# Designing a minibinder against an actinomycete STAS domain

This site on a STAS domain-containing protein from Actinomycetes poses a problem of mixed chemistry. Aromatic and aliphatic side chains lie among charged and polar groups, so a binder must cover greasy surface without stranding polar atoms away from water.

Target sequence: MDIVSDGNILVLHGAFDVRSTWEVRNAIYEHLEGRDDLVIDMTEVSTIDLTALRLLAVATRHAWLSGHHLTVRNPGPSVRRMAHLARLAHAIEVERVAASA

Starting binder, 81 residues: NKEDKELEKELKDVYKEVIKLLKEKKKDPKSKFSKESIKFQKSFFEIEYEYTKFFFKEGELSKKELEKQIKNFQKAAKRLQ

Structure prediction before any mutation:
């Protein structure tokens, strides 16, 4: 897993699962300790497991309690389906696609 | 088998050490970690332990990958001392 930090955006590349969640957790905590809102860009994520989904849910709640937002950008259809099946869809905030006003 | 059980015990032992150290930080009024931060760190460590153990038992993690996770928990324990 490669993680690229671009301001308040973490871009994840590769498999987001039990093998990579430690690295993603560390990157998330570094940003949240800085008291910033955070975007997790999943455009280049190839696969996800329940370990990663639960970490996103926990991190989302932690950011909210600290006065910040953690949002997920560009989750794929499989990520959305797994979140619904795991009953985590409401625990993870997905970045809304901008629509014309 | 017996080697796998020894590694699983090592994982459990280091996980318990991390949780013990987090509890000590929660009780420390001079700790730089907020109660909310400690609570969510505990949740992350619980998730990491639960799924590392589960995937290793299912054959989805190798011994080398399990040993890497044990080292990650050991590093976390050092940071909490």
């Amino acid at each position: 897993m490669d993680i690229v930090s671009d301001g308040n955006i973490l871009v994840l590349h590769g498999a987001f699962d039990v093998r990579s969640t430690w690295e993603v957790r560390n990157a998330i905590y570094e940003h949240l300790e800085g008291r910033d809102d955070l975007v997790i860009d999943m455009t280049e994520v190839s696969t996800i497991d329940l370990t990663a989904l639960r970490l996103l849910a926990v991190a989302t709640r932690h950011a909210w309690l600290s006065g910040h937002h953690l949002t997920v950008r560009n989750p794929g259809p499989s990520v959305r389906r797994m979140a619904h099946l795991a009953r985590l869809a409401h625990a993870i905030e997905v970045e809304r696609v901008a629509a014309s006003a | 088998n017996k080697e796998d059980k020894e590694l699983e015990k090592e994982l459990k032992d280091v996980y318990k050490e991390v949780i013990k150290l987090l509890k000590e930080k929660k009780k420390d009024p001079k700790s730089k970690f907020s109660k909310e931060s400690i609570k969510f760190q505990k949740s992350f460590f619980e998730i990491e332990y639960e799924y590392t153990k589960f995937f290793f038992k299912e054959g989805e993690l190798s011994k080398k990958e399990l040993e890497k996770q044990i080292k990650n928990f050991q590093k976390a324990a050092k940071r909490l001392q």

The binder meets the target mainly through its second and third helices. All structures and binding effects here are computed; none is measured. Each variant is made from and compared with the baseline, the best design so far, and substitutions always refer to the binder.

## Helix 2 and the target's exposed face

What does K39Q+F55Y, both in helix 2, do?

Prediction: The variant scores above the starting design and becomes the baseline. Tyr55 keeps the phenylalanine's packing against target Val18 and Asp49 and adds a hydrogen bond to Asp49. Position 39 has no lasting contact either way, so the new hydroxyl is the likelier cause, though it is not tested alone.

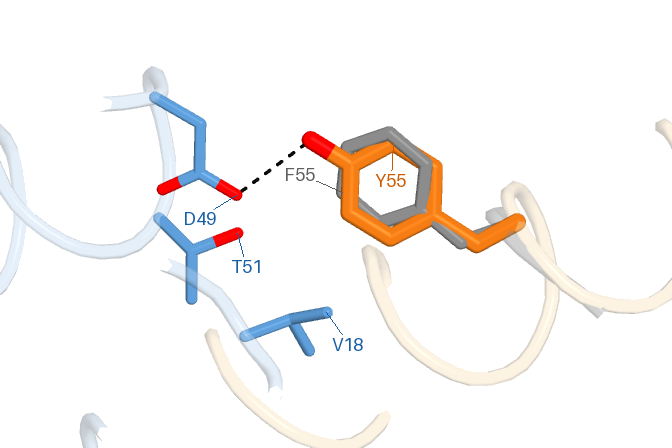
F55Y beside target Val18, Asp49 and Thr51, with the old side chain gray, the new one orange and target residues blue. Here and below, any dashes link polar atoms that lie close in one sampled model; some don't hold up in repeat predictions, and the text doesn't count them.

How does F44V+Q69E, spanning helices 2 and 3, fare?

Prediction: It scores level with the baseline and is not kept. Phe44 touches target Thr21, Trp22 and Arg25, whereas the smaller valine touches Arg25 and Leu55. Glu69 loses the glutamine's hydrogen bond to target Trp22. Neighbouring contacts rearrange, which may compensate.

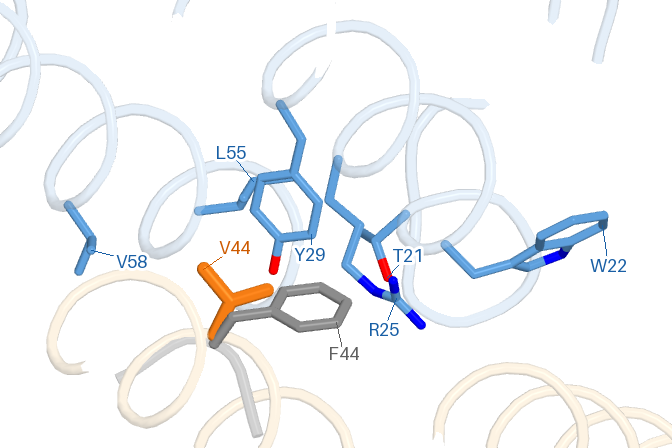
F44V among target Thr21, Trp22, Arg25 and Leu55.

## Around target Trp22 and the adjoining hydrophobic patch

What follows from N72W in helix 3?

Prediction: It scores far below the baseline. Asn72 rests against target Trp22, but the variant cannot be placed reliably on the target. A bulky indole may not fit here.

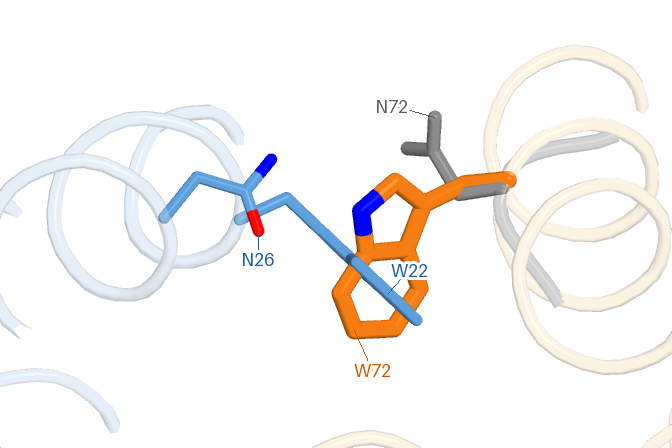
N72W laid onto the baseline's pose, near target Trp22 and Asn26.

What is the effect of Q69Y?

Prediction: Predicted affinity falls. Gln69 hydrogen-bonds to target Trp22, while tyrosine lies against that ring and bonds to the backbone of target Val18. The earlier Glu69 variant loses the same Trp22 bond without a net cost, so these contacts do not fully explain the drop.

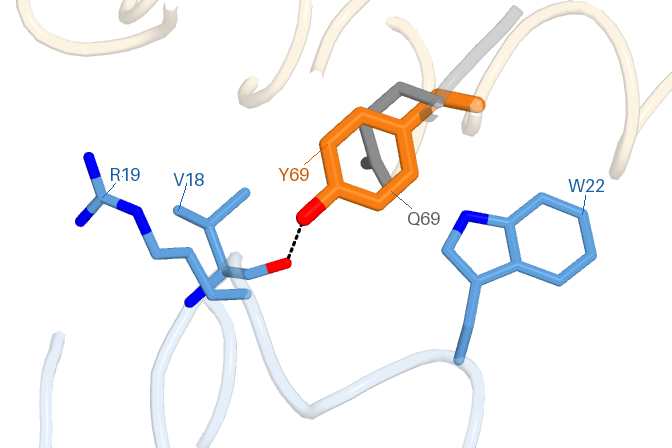
Q69Y beside target Val18, Arg19 and Trp22.

How does helix 2 respond to F40K+I47E?

Prediction: The pair is predicted to be severely damaging, and no dependable binding geometry emerges. Phe40 ordinarily covers target Arg25, Tyr29, Leu55, Val58, Ala59 and His62, while Ile47 meets target Thr51, Arg54 and Val58. Burying charges on this largely nonpolar patch is probably costly, though neither substitution can be blamed alone.

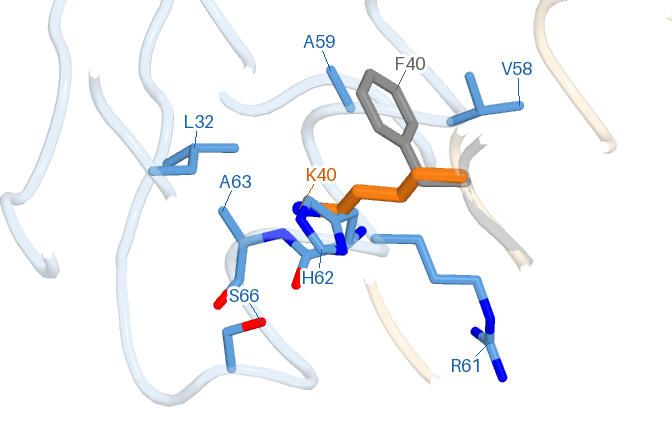
F40K laid onto the baseline's pose, near target Val58, Ala59 and His62.

What happens with F73R in helix 3?

Prediction: The variant is predicted to bind much more weakly. Arginine still touches target Trp22, as phenylalanine does, but binder Glu48 loses its bond to target Thr21 and its packing against Trp22, and binder Ile47 leaves target Thr51. The phenyl ring may help hold the helices in register.

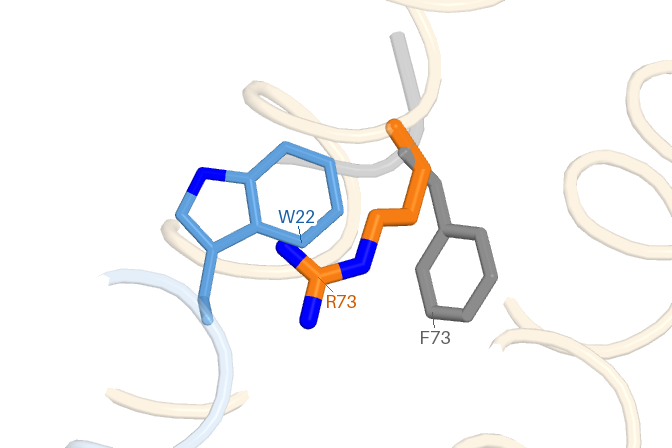
F73R beside target Trp22.

Where does N72Q place the design?

Prediction: Predicted affinity rises, and this becomes the baseline. Glutamine lies against target Trp22 as asparagine does. Elsewhere, binder Gln41 gains hydrogen bonds to target Arg25 and Tyr29, and binder Phe33 reaches Tyr29. A slightly longer amide may improve the overall seating without tryptophan's bulk.

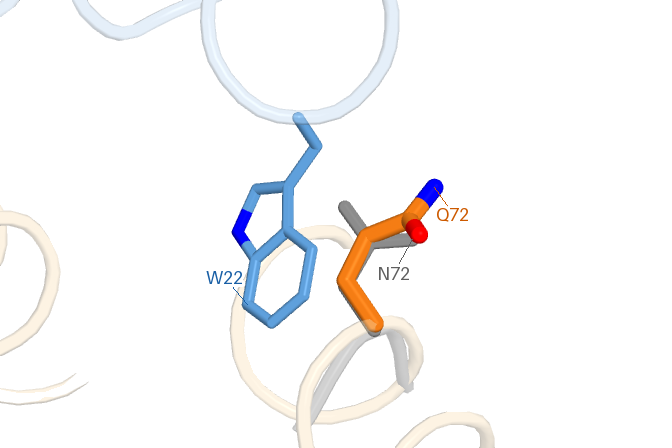
N72Q beside target Trp22.

## The polar contacts and edges of the site

What comes of N1S+E48Q?

Prediction: The pair is predicted to be advantageous and is carried forward. Position 1 makes no stable target contact before or after. In helix 2, Gln48 retains glutamate's bond to target Thr21 and packing against Trp22, but exchanges a hydrogen bond to Trp22 for one to the target's Val18 backbone, which binder Gln69 now also bonds. Unlike a carboxylate, an amide can donate to a backbone carbonyl, a plausible but unisolated explanation.

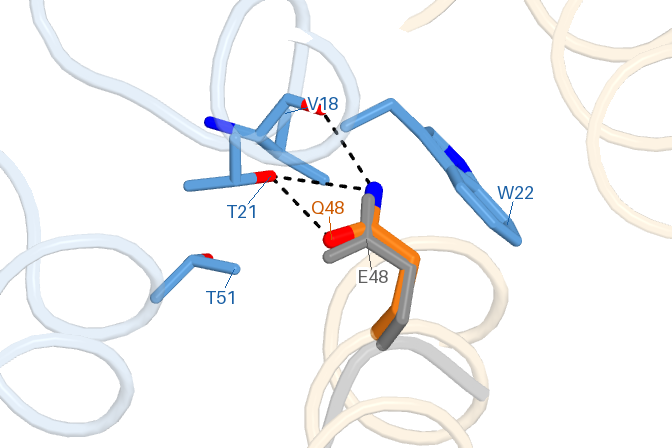
E48Q among target Val18, Thr21, Trp22 and Thr51.

What does E36L do, early in helix 2?

Prediction: It is predicted to be tolerated, and the baseline stays. Both residues touch target Leu65 and hydrogen-bond to target His62 through the binder's backbone, a bond that needs no particular side chain.

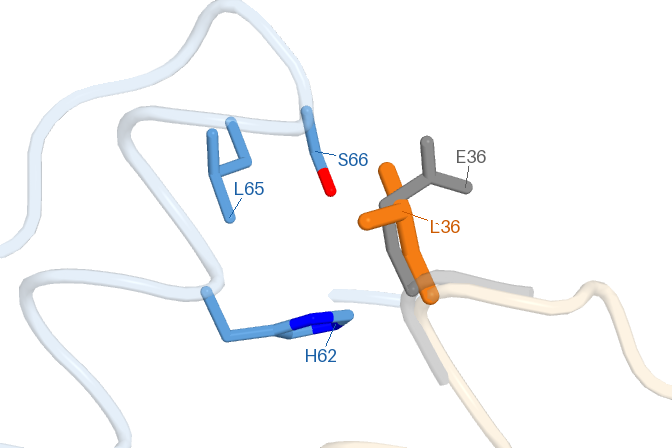
E36L near target His62, Leu65 and Ser66.

And the combination E36L+T52V?

Prediction: Predicted affinity is about unchanged, and neither substitution is kept. Leu36 now also reaches target Ser66, while position 52 in helix 2 only grazes target Val18 with either side chain. Binder Tyr55 loses its packing against target Asp49.

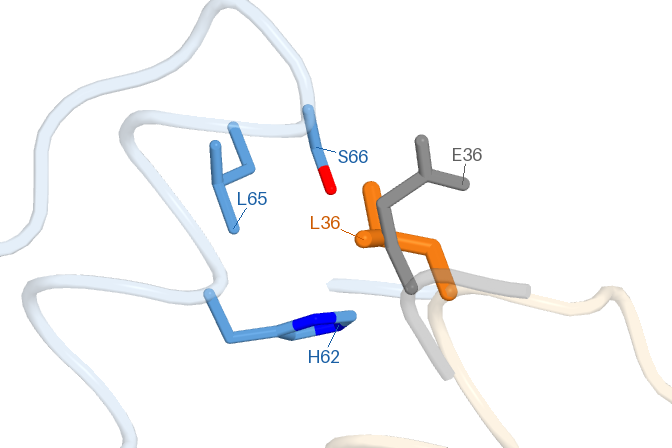
E36L in the paired variant, near target His62, Leu65 and Ser66.

How does Y55I compare?

Prediction: It scores below the baseline. Isoleucine keeps contact with target Val18 but gives up both the packing and the hydrogen bond at Asp49. Binder Tyr51 shifts from target Leu50 and Arg54 toward Val18, and binder Leu61 leaves target Arg19. Tyrosine's reach and hydroxyl appear useful here.

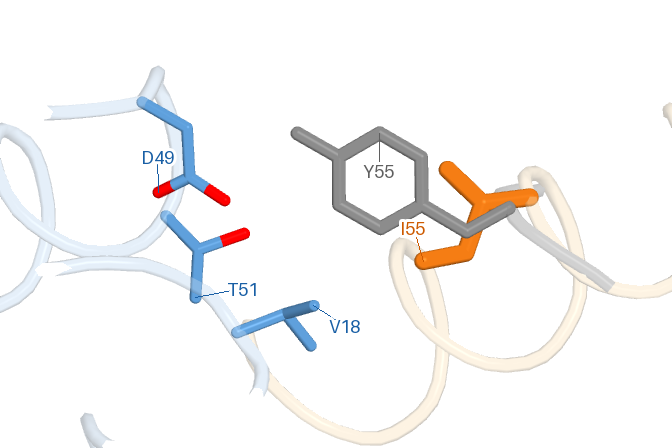
Y55I beside target Val18, Asp49 and Thr51.

What does R79K bring at the end of helix 3?

Prediction: It scores about the same and is not adopted. Arginine only brushes target Asn26, and lysine keeps the charge but has no persistent partner, so little seems to be at stake.

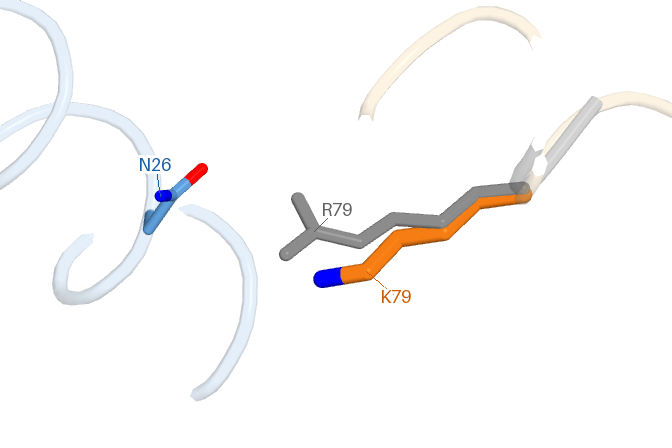
R79K near target Asn26.

## Helix 2 near target Thr51

What results from S43E+Y51S?

Prediction: The pair is predicted to be tolerated but does not replace the baseline. Glu43 keeps serine's contact with target Val58 and adds a salt bridge to target Arg61. Ser51 abandons tyrosine's contacts with target Leu50 and Arg54, but still touches target Thr51 and now hydrogen-bonds to it. Gains may offset losses.

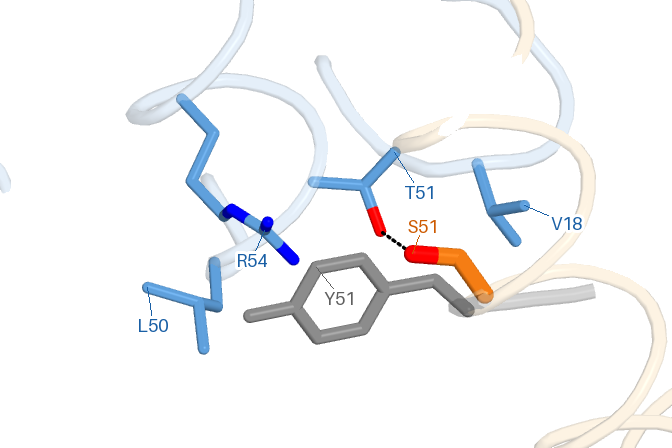
Y51S among target Val18, Leu50, Thr51 and Arg54.

How does S37N+Q48H fare?

Prediction: Predicted affinity falls sharply. Asn37 preserves serine's hydrogen bond to target Tyr29 and adds packing there. His48 bonds to target Thr21 and Trp22 but loses glutamine's bond to the Val18 backbone. Glu48 lacks that bond too, so the rigid ring may carry a further cost, although a role for Asn37 cannot be excluded.

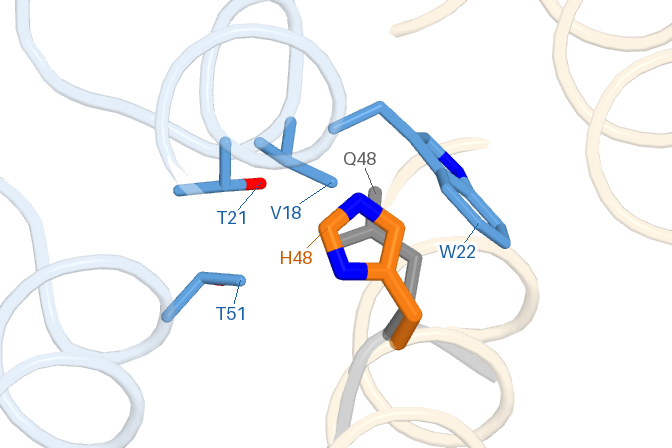
Q48H among target Val18, Thr21, Trp22 and Thr51.

What does T52V do alone?

Prediction: It scores level with the baseline, which stands. Threonine and valine have similar shapes, and both merely skim target Val18. Binder Tyr55 again loses its packing against target Asp49, without evident cost.

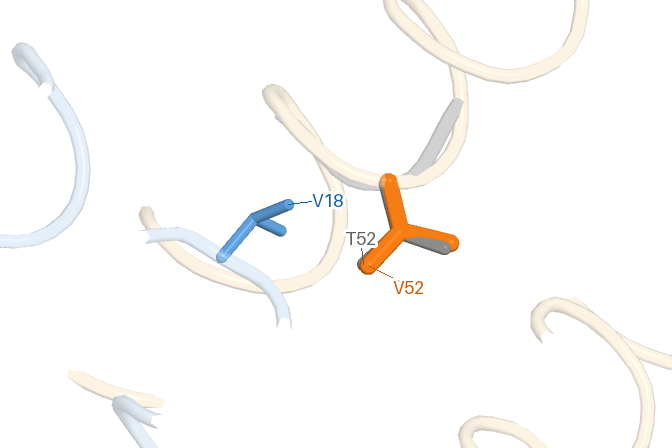
T52V near target Val18.

What is the outcome of E36L+Y51S?

Prediction: Predicted affinity holds steady, and the pair is not kept. Leu36 retains glutamate's contacts and adds target Ser66. Ser51 again trades target Leu50 and Arg54 for a hydrogen bond to target Thr51, suggesting that this exchange is acceptable without Glu43.

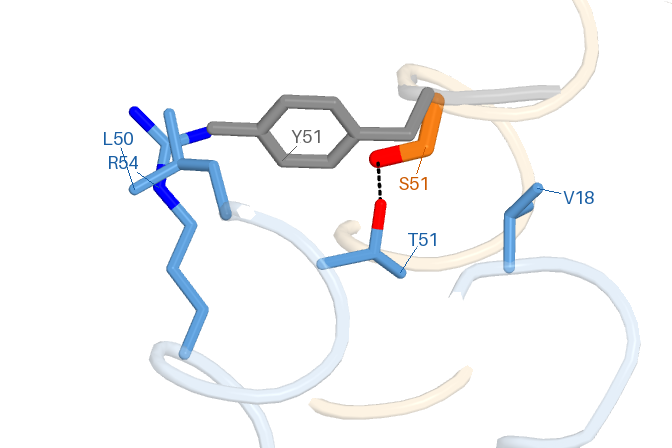
Y51S in this variant, near target Val18, Leu50, Thr51 and Arg54.

## The whole interface

The best design carries N1S+K39Q+E48Q+F55Y+N72Q. It scores far above the start, and its interface is modelled with confidence.

Final sequence: SKEDKELEKELKDVYKEVIKLLKEKKKDPKSKFSKESIQFQKSFFEIQYEYTKFYFKEGELSKKELEKQIKQFQKAAKRLQ

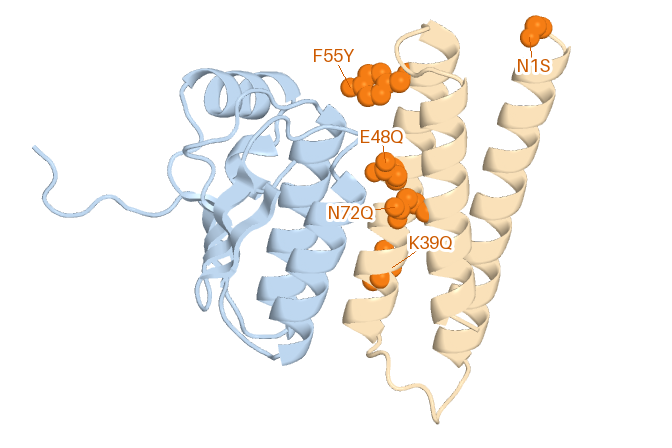
The final complex, with the target pale blue, the binder pale orange and side chains that differ from the start as orange spheres.

The predictions favor a nonpolar face on helix 2, with binder Phe40 and Ile47 covering the patch around target Val58. Beside it, they favor well-placed hydrogen bond donors: glutamine at binder position 48 for target Thr21 and the Val18 backbone, and tyrosine at position 55 for target Asp49. Around target Trp22, helix 3 does best with glutamines at 69 and 72 and phenylalanine at 73.

Binder positions 36, 43, 44, 51, 52 and 79 accept the substitutions tried, some only tested in pairs. The predictions argue against charging 40 and 47 together, large aromatics at 69 or 72, arginine at 73, isoleucine at 55, and histidine at 48 paired with asparagine at 37.